# Substitutions in a nanobody designed against a DUF3489 protein

The target is a DUF3489 domain-containing protein from Hyphomicrobiales.

Target sequence: MPKFTRHQSKTKSLSRKSGGPSLTKTDGLLKLLARPGGATIDELAKAAGWQLHSVRGFLAGHVRKKLGLSLSSEKAPGSDRRYSIK

Starting nanobody, numbered sequentially along the chain: QVQLQESGGGLVQAGGSLRLSCAASGSAASFLLMTWYRQAPGKQREWVATMNSRGITRYASSVEGRFTLSRDNAKNTVYLQMNSLKPEDTAVYYCNLLGRGAFYWGQGTQVTVSS

Here is the predicted structure of the unmutated complex.
């Protein structure tokens, strides 16, 4: 399912009638990093619609510095490096 | 599923203090991040303070030195002690929990600081 499907104006208005904030692109990336398998840089870039350098900036600035999360990465032979938070 | 309930908001005069609570129920045994956000009417959500699973805290510059996070593991509750309150701290305060692959939000608690 594409991340860029428009949904905010139609469905989000009902889910926010009590006043809670809506998800942002950075919230979406944090969810991907928090799942057991984490994510590759390409998966994060695709999910946010960002260039790769912006994803690297997000990991270093927002995830590690602002939020203080431990960012780990693992690379299996023949596979892309996967990033996760713990 | 995790449910979050904020409490402790209210009306207070400038210079006063409030202590907000965020109580987690359900299977919230392991969280990666607990965050307080606030939102004033007509403004975007503002990050306020965060505590990671190891208890390390970070604060927005606008609240550092005045606000303090703490945690009571026995009650699954995170507290935000707010001292030296200013009218610009007026907002609905939301707690947010990042667990494995999911965000959980509370319904919010109103803080109003009068001059």
């Amino acid at each position: 399912m594409p991340k860029f499907t428009r949904h905010q104006s139609k469905t989000k208005s009902l889910s926010r009638k009590s006043g809670g904030p809506s998800l942002t692109k950075t919230d979406g990336l944090l969810k991907l990093l928090a799942r057991p398998g984490g994510a590759t840089i390409d998966e994060l870039a695709k999910a946010a619609g960002w260039q790769l350098h912006s994803v690297r900036g997000f990991l270093a600035g927002h995830v590690r510095k602002k939020l203080g999360l431990s960012l780990s990465s693992e690379k299996a032979p023949g596979s892309d490096r996967r990033y996760s938070i713990k | 599923q995790v449910q979050l309930q904020e409490s402790g908001g209210g009306l207070v005069q400038a210079g006063g203090s409030l202590r907000l609570s965020c109580a987690a129920s359900g299977s919230a045994a392991s969280f990666l991040l607990m965050t307080w956000y606030r939102q004033a009417p007509g403004k975007q959500r503002e990050w306020v303070a965060t505590m990671n699973s190891r208890g390390i805290t970070r604060y927005a510059s606008s609240v550092e030195g005045r606000f303090t996070l703490s945690r009571d593991n026995a009650k699954n509750t995170v507290y935000l002690q707010m001292n030296s309150l200013k009218p610009e701290d007026t907002a609905v305060y939301y707690c947010n929990l990042l667990g494995r692959g999911a965000f959980y939000w509370g319904q919010g608690t109103q803080v109003t600081v009068s001059s």

All structures and binding effects described here are computed predictions, not laboratory measurements.

## 1. Mutant L32S

L32S is flagged for a predicted loss of affinity relative to the starting design. Binder L32, in CDR1, rests against target A34, I85 and K86, whereas the serine mutant cannot be placed reliably on the target. A small polar side chain probably leaves this largely nonpolar patch poorly covered. The starting design remains the current lead.

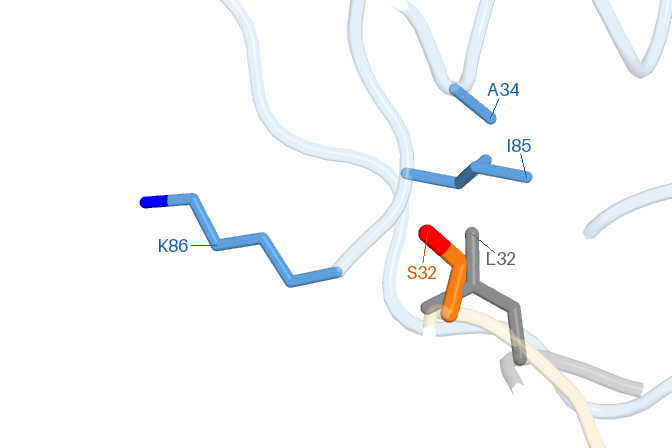
L32S beside target A34, I85 and K86, with the old side chain in gray, the new one in orange and target residues in blue. The close-ups each come from a single predicted structure, whose polar contacts are dashed; the text counts only contacts that most of the models share.

## 2. Mutant F103S

The F103S variant is predicted to gain affinity for the target. In CDR3, F103 lies against target D27, L30 and K31. Serine keeps the K31 contact and hydrogen-bonds to D27, suggesting that a hydroxyl suits this charged stretch of helix better than an aromatic ring. The binder also shifts, bringing its R45 against target L23 and drawing its L32 away from target K86. This mutant becomes the current lead.

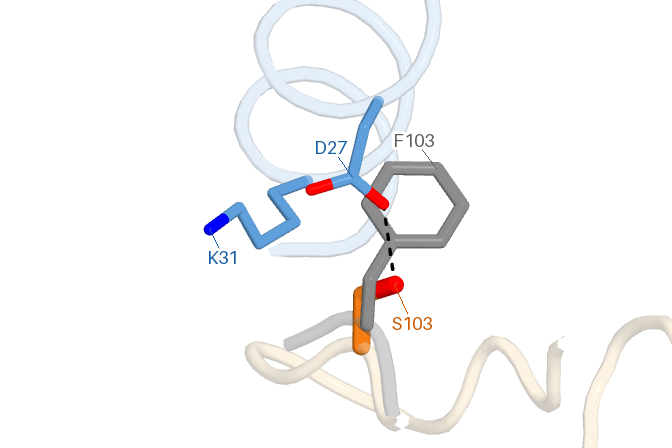
F103S with target D27 and K31, the old binder superimposed on the new pose.

## 3. Mutant L32D

The predicted effect of L32D on binding is strongly detrimental. The current lead's leucine touches target A34 and I85, but aspartate yields no dependable binding arrangement. Burying a carboxylate against these nonpolar residues is likely to be costly, and nearby target K86 apparently does not compensate. The substitution is dropped.

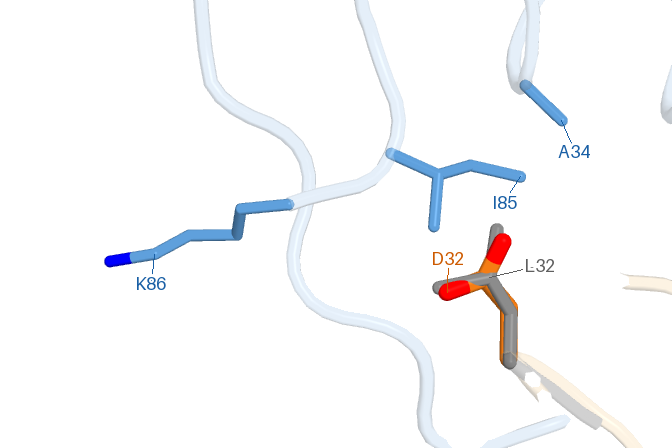
L32D with target A34, I85 and K86, the variant superimposed on the earlier design's pose.

## 4. Mutant L98G

In this binder, L98G sharply reduces predicted binding. L98, in CDR3, sits against the target helix at L30, K31 and A34. With glycine, the position of the binder becomes uncertain. Removing the side chain probably takes away a hydrophobic anchor and may also loosen the loop. L98 is retained.

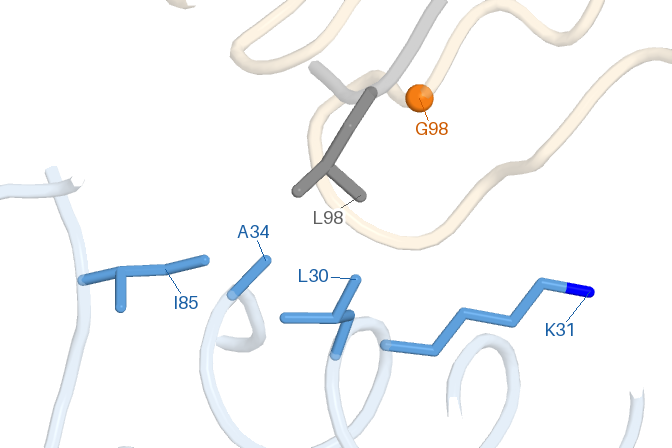
L98G with target L30, K31, A34 and I85.

## 5. Mutant L32I

L32I is flagged as making little difference to predicted affinity. Isoleucine meets target A34 and I85 just as leucine does. The two side chains are alike in volume and hydrophobicity, which plausibly explains the tolerance despite their different branching. The current lead keeps L32.

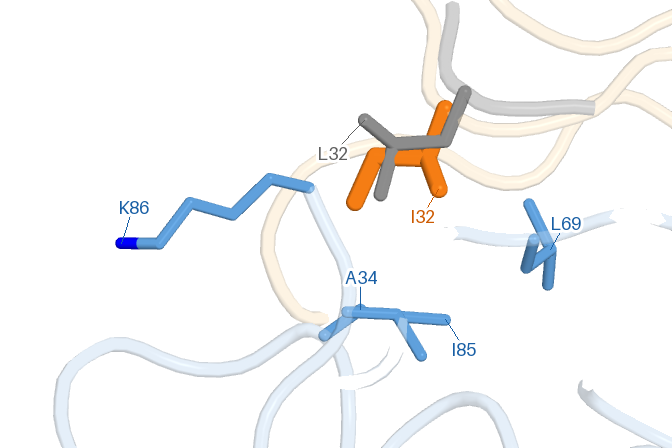
L32I with target A34, L69, I85 and K86.

## 6. Mutant G101L

The G101L variant is expected to gain affinity. G101, in CDR3, forms a backbone-to-backbone hydrogen bond with target A34. Leucine gives up that bond and only grazes target P36, while the binder moves to a different pose. These contacts do not explain the improvement. The current lead now carries F103S and G101L.

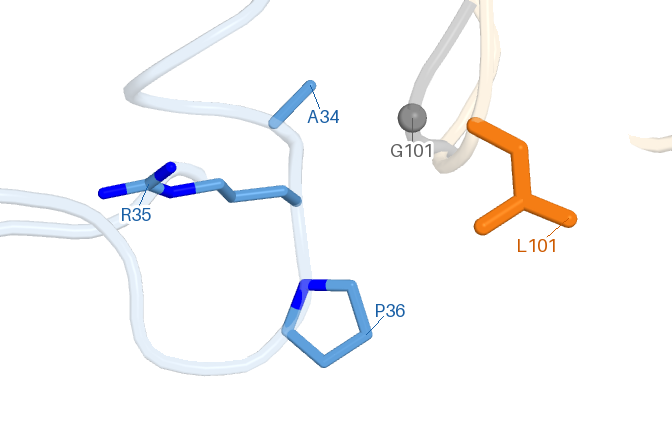
G101L with target A34, R35 and P36.

## 7. Mutant R58S

The computed effect of R58S on binding is detrimental. R58, in CDR2, hydrogen-bonds to the backbone of target K65 and lies along K66. Serine still touches K66 but bonds to that residue's backbone instead, and in the shifted pose binder N52 gains a bond to the backbone of target L67. The new bonds apparently do not replace arginine's long reach to K65. R58 stays.

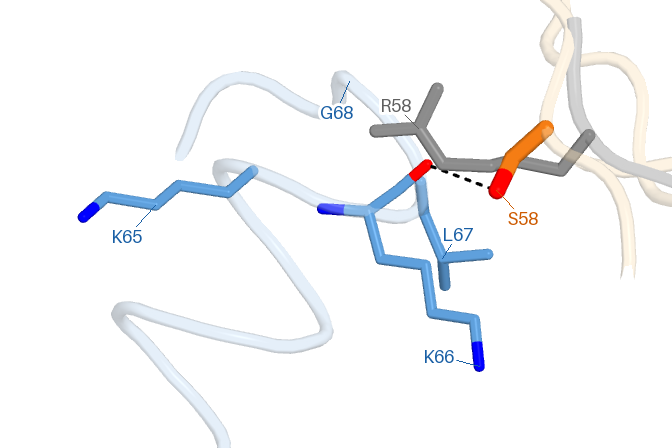
R58S with target K65, K66, L67 and G68.

## 8. Mutant G99Q

In this binder, G99Q is predicted to reduce binding greatly. G99, in CDR3, makes only marginal contact with target A34, yet glutamine leaves the complex without a well-defined arrangement. So little direct contact hardly accounts for the loss. Glycine may instead allow a loop conformation that a residue with a side chain disfavors. The substitution is not carried forward.

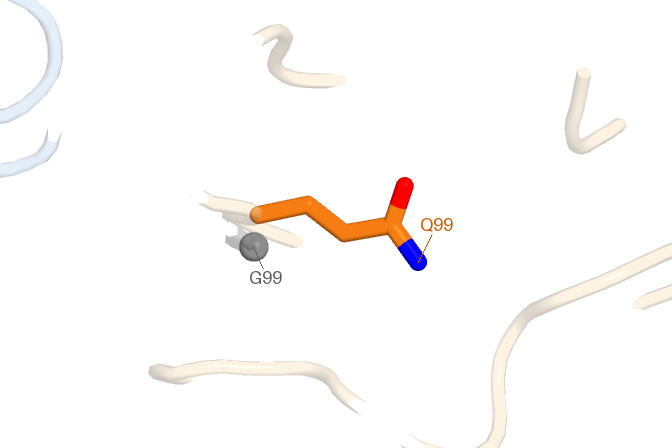
G99Q, with no target residue close enough to be drawn.

## 9. Mutant L32W

L32W is flagged for a large predicted loss of affinity. Leucine's contacts with target A34 and I85 give way to a complex that cannot be modelled with confidence. Tryptophan is hydrophobic, but its rigid double ring is probably too bulky for a site that accepts leucine or isoleucine. The current lead is unchanged.

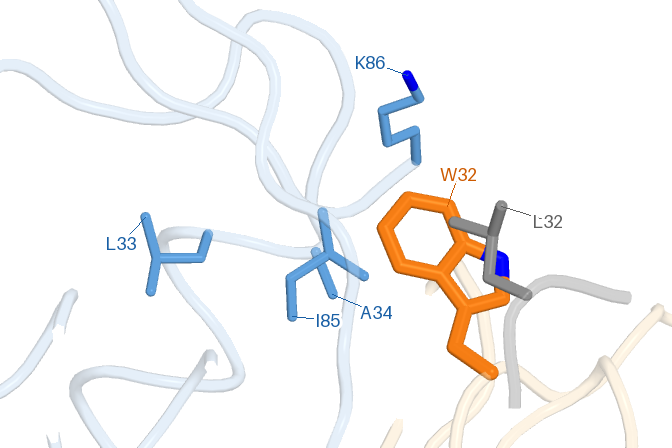
Binder substitution L32W with target L33, A34, I85 and K86.

## 10. Mutant R100I

The R100I variant is predicted to lose much of its affinity. In the current lead, CDR3 residue R100 hydrogen-bonds to the backbone of target A34 and I85. The isoleucine mutant finds no convincing placement. Its short hydrocarbon side chain has neither arginine's reach nor its hydrogen-bond donors, a likely reason for the loss. R100 is kept.

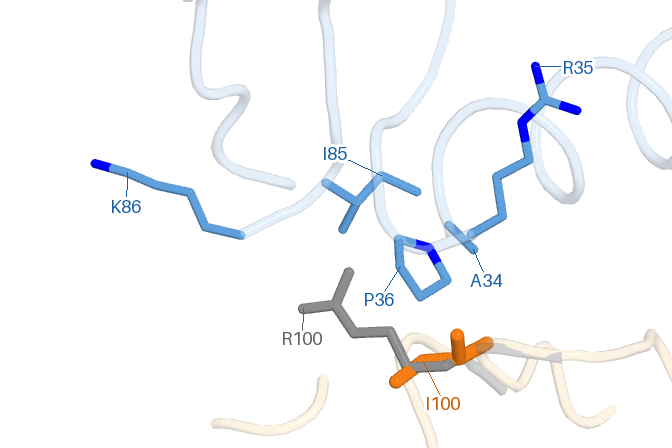
R100I with target A34, R35, P36, I85 and K86, the variant superimposed on the earlier design's pose.

## 11. Mutant L98V

The modelled effect of L98V on binding is strongly detrimental. Leucine reaches target L30, K31 and A34, whereas valine gives no reliable docking. Together with L98G, this suggests that the position needs leucine's length and shape, since even a slightly shorter hydrophobic residue does not suffice. The substitution is dropped.

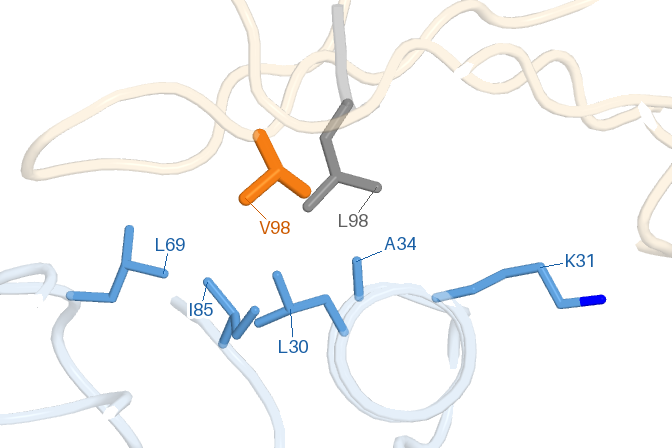
L98V with target L30, K31, A34, L69 and I85.

## 12. Mutant L32F

In this binder, L32F greatly reduces predicted binding. Phenylalanine preserves leucine's contacts with target A34 and I85 and adds K86, so the contacts alone do not explain the result. The ring may fit awkwardly, as inferred for tryptophan. Across the substitutions at this position, a medium-sized aliphatic side chain appears to suit the patch best. L32 stays.

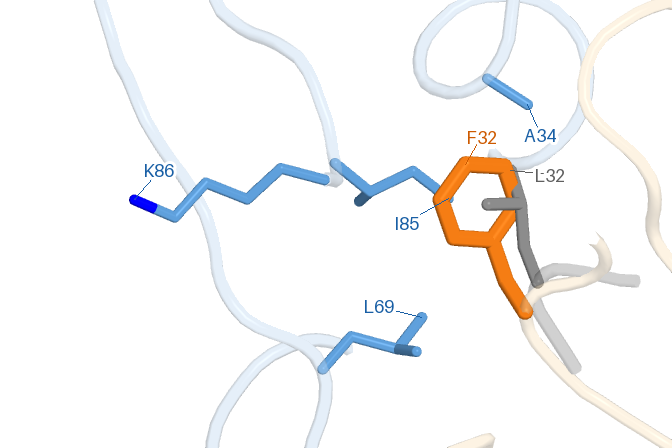
L32F with target A34, L69, I85 and K86.

## 13. Mutant L33G

L33G is flagged for a predicted gain in affinity. Binder L33, in CDR1, lies against target L67 and L69, while glycine only brushes L69. As the pose shifts, binder W47 reaches target L67, binder L32 regains target K86, and binder R45 hydrogen-bonds to the backbone of target S22. Binder Y37 and R45 leave target L23, and binder L98 leaves target K31.

Removing the side chain may let the surrounding residues seat more favorably, outweighing the lost contacts. L33G joins F103S and G101L in the current lead.

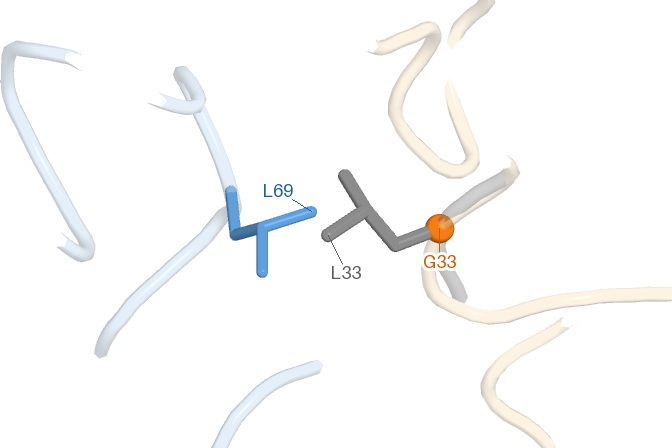
Binder substitution L33G with target L69, the old binder superimposed on the new pose.

## 14. Mutant L101G

The L101G variant, a return to the starting residue, is expected to gain affinity. L101 has no persistent target contact in the current lead, and glycine restores the backbone hydrogen bond with target A34. In the shifted pose, binder Y37 and R45 return to target L23, and binder S103 bonds to target D27 again. Binder R45 loses its bond to the target S22 backbone and its salt bridge with D27, and binder Y94 leaves target G20.

Leucine is preferred here when the binder has L33, and glycine when it has G33, so the two positions appear coupled, perhaps through the pose. The current lead now carries only L33G and F103S.

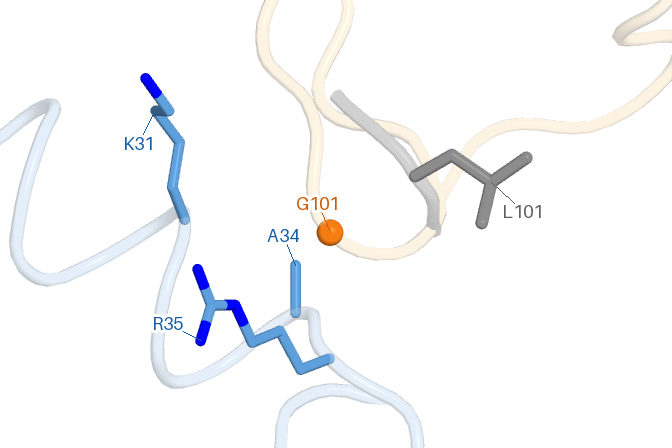
L101G with target K31, A34 and R35.

## 15. Mutant G99Q

The predicted effect of G99Q, now made alongside G33 and G101, is detrimental, though less severely than in mutant 8. Glutamine, like glycine, only skims target A34. The binder shifts, and its R100 gains hydrogen bonds to the backbone of target A34 and I85 while its S103 loses the bond to target D27. Both backgrounds are consistent with glycine helping to shape CDR3. G99 is retained.

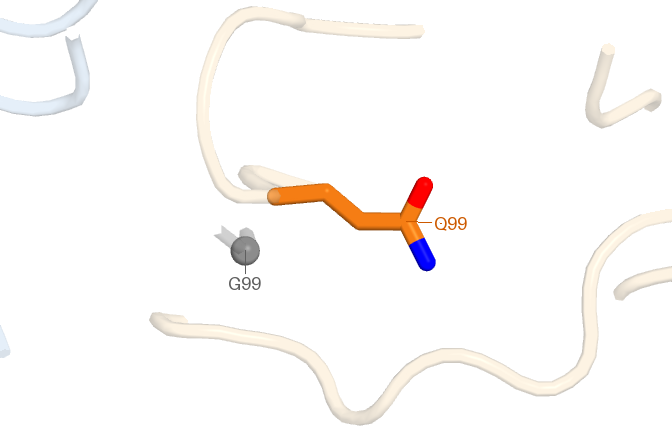
G99Q, with no target residue near enough to appear.

## 16. Mutant T57P

In this binder, T57P leaves predicted binding essentially unchanged. Neither threonine nor proline at this CDR2 position makes lasting contact with the target. The backbone here seems to tolerate proline's restricted geometry, even next to R58. With no clear benefit, the current lead keeps T57.

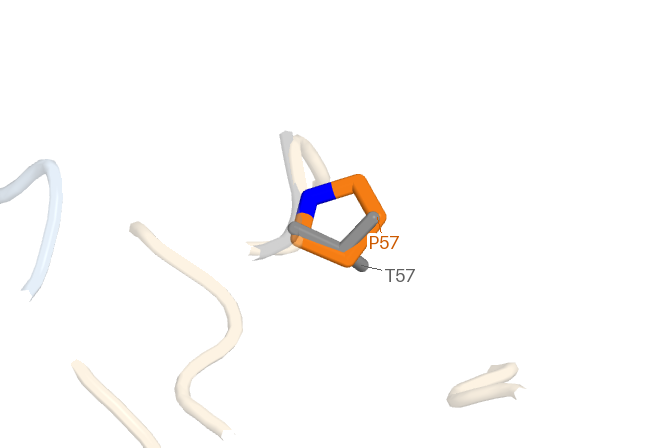
T57P, with the old binder superimposed on the new pose and no target residue close enough to be drawn.

## 17. Mutant S53D

S53D is flagged for a predicted loss of affinity. S53, in CDR2, hydrogen-bonds to the backbone of target K86, whereas aspartate makes only glancing contact with target S70 and K86. Binder L32 loses target K86 and binder N52 loses target L69, although binder R100 gains a bond to the target I85 backbone. A likely reason is that serine's hydroxyl can donate a hydrogen bond to backbone oxygen, which a carboxylate cannot. S53 stays.

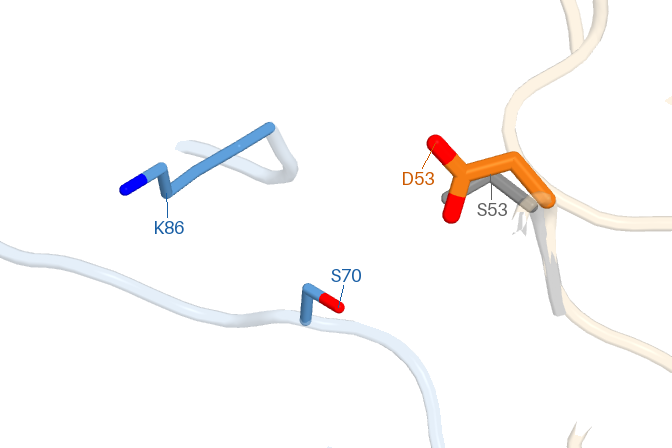
S53D with target S70 and K86, the old binder superimposed on the new pose.

## 18. Mutant G101F

The G101F variant is predicted to lose affinity. Phenylalanine forfeits glycine's backbone bond with target A34 and finds no stable contact of its own. The pose shifts, so binder Y37 and R45 leave target L23 and binder S103 loses its bond to target D27. Binder R45 instead touches target P21, bonds to the S22 backbone and forms a salt bridge with D27.

This largely reverses the changes seen in mutant 14, suggesting that with G33 present, a bulky residue at 101 promotes a less favorable pose. G101 is kept.

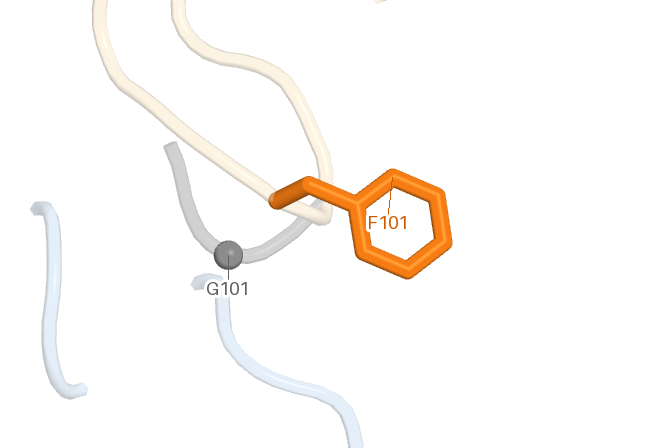
G101F, with the old binder superimposed on the new pose and no target residue close enough to be drawn.

## 19. Mutant R58I

The computed effect of R58I on binding is strongly detrimental. Arginine bonds to the backbone of target K65 and extends along K66, L67 and G68. With isoleucine, no trustworthy complex emerges. Isoleucine lacks both arginine's length and the hydrogen-bonding capacity that serine retains, which may explain why it fares worse against its lead than R58S does. The substitution is dropped.

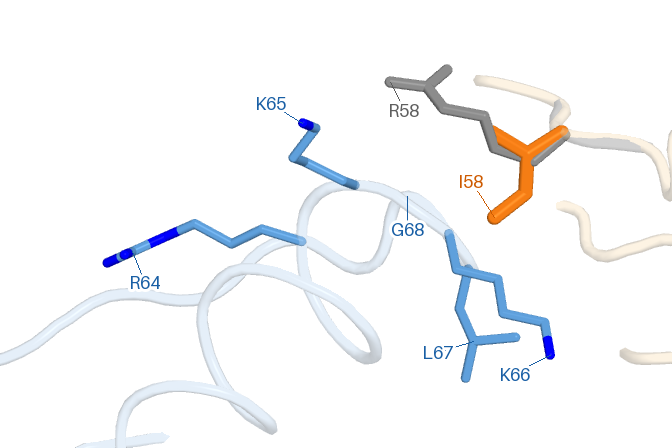
R58I with target R64, K65, K66, L67 and G68, the variant superimposed on the earlier design's pose.

## Final design and target preferences

The best design is mutant 14, which differs from the start by L33G and F103S. It is predicted to bind far better than the starting nanobody, and its interface is modelled with confidence.

Final sequence: QVQLQESGGGLVQAGGSLRLSCAASGSAASFLGMTWYRQAPGKQREWVATMNSRGITRYASSVEGRFTLSRDNAKNTVYLQMNSLKPEDTAVYYCNLLGRGASYWGQGTQVTVSS

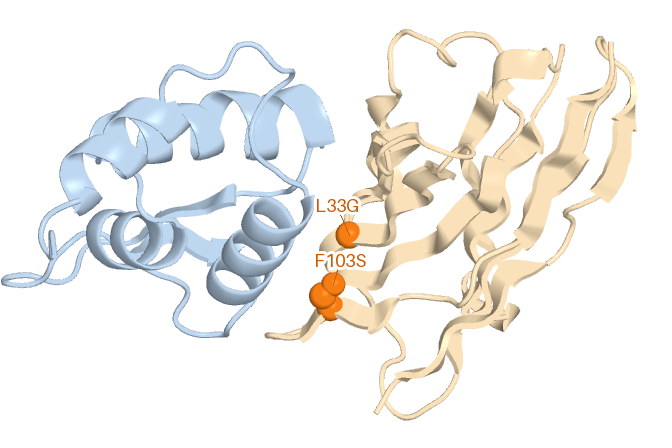
The whole final complex, with the target in pale blue, the binder in pale orange and the side chains that differ from the start as orange spheres.

The predictions favor closely fitted aliphatic side chains at two binder positions: leucine or isoleucine at 32, against target A34, I85 and K86, and leucine at 98, against target L30 and A34. Polar, acidic and aromatic residues are best avoided at 32, as are smaller residues at 98.

Among the polar contacts, they favor serine at binder 103 for target D27, serine at 53 for the target K86 backbone, and arginine at 58 for the target K65 backbone and the residues that follow it. Aspartate at 53 and serine or isoleucine at 58 all weaken predicted binding. Arginine is also preferred to isoleucine at 100, although its backbone bonds depend on the pose and are not part of the final interface.

Glycine is favored at binder 33, at 99 and, once G33 is present, at 101, where the backbone bonds to target A34. Added bulk at these positions is best avoided in the final design. The rest of the modelled interface is not tested by substitution: binder Y37 and R45 meet target L23, binder W47 and T50 cover the target K66–L67 segment, and binder N52 bonds to the target G68 backbone while touching L69.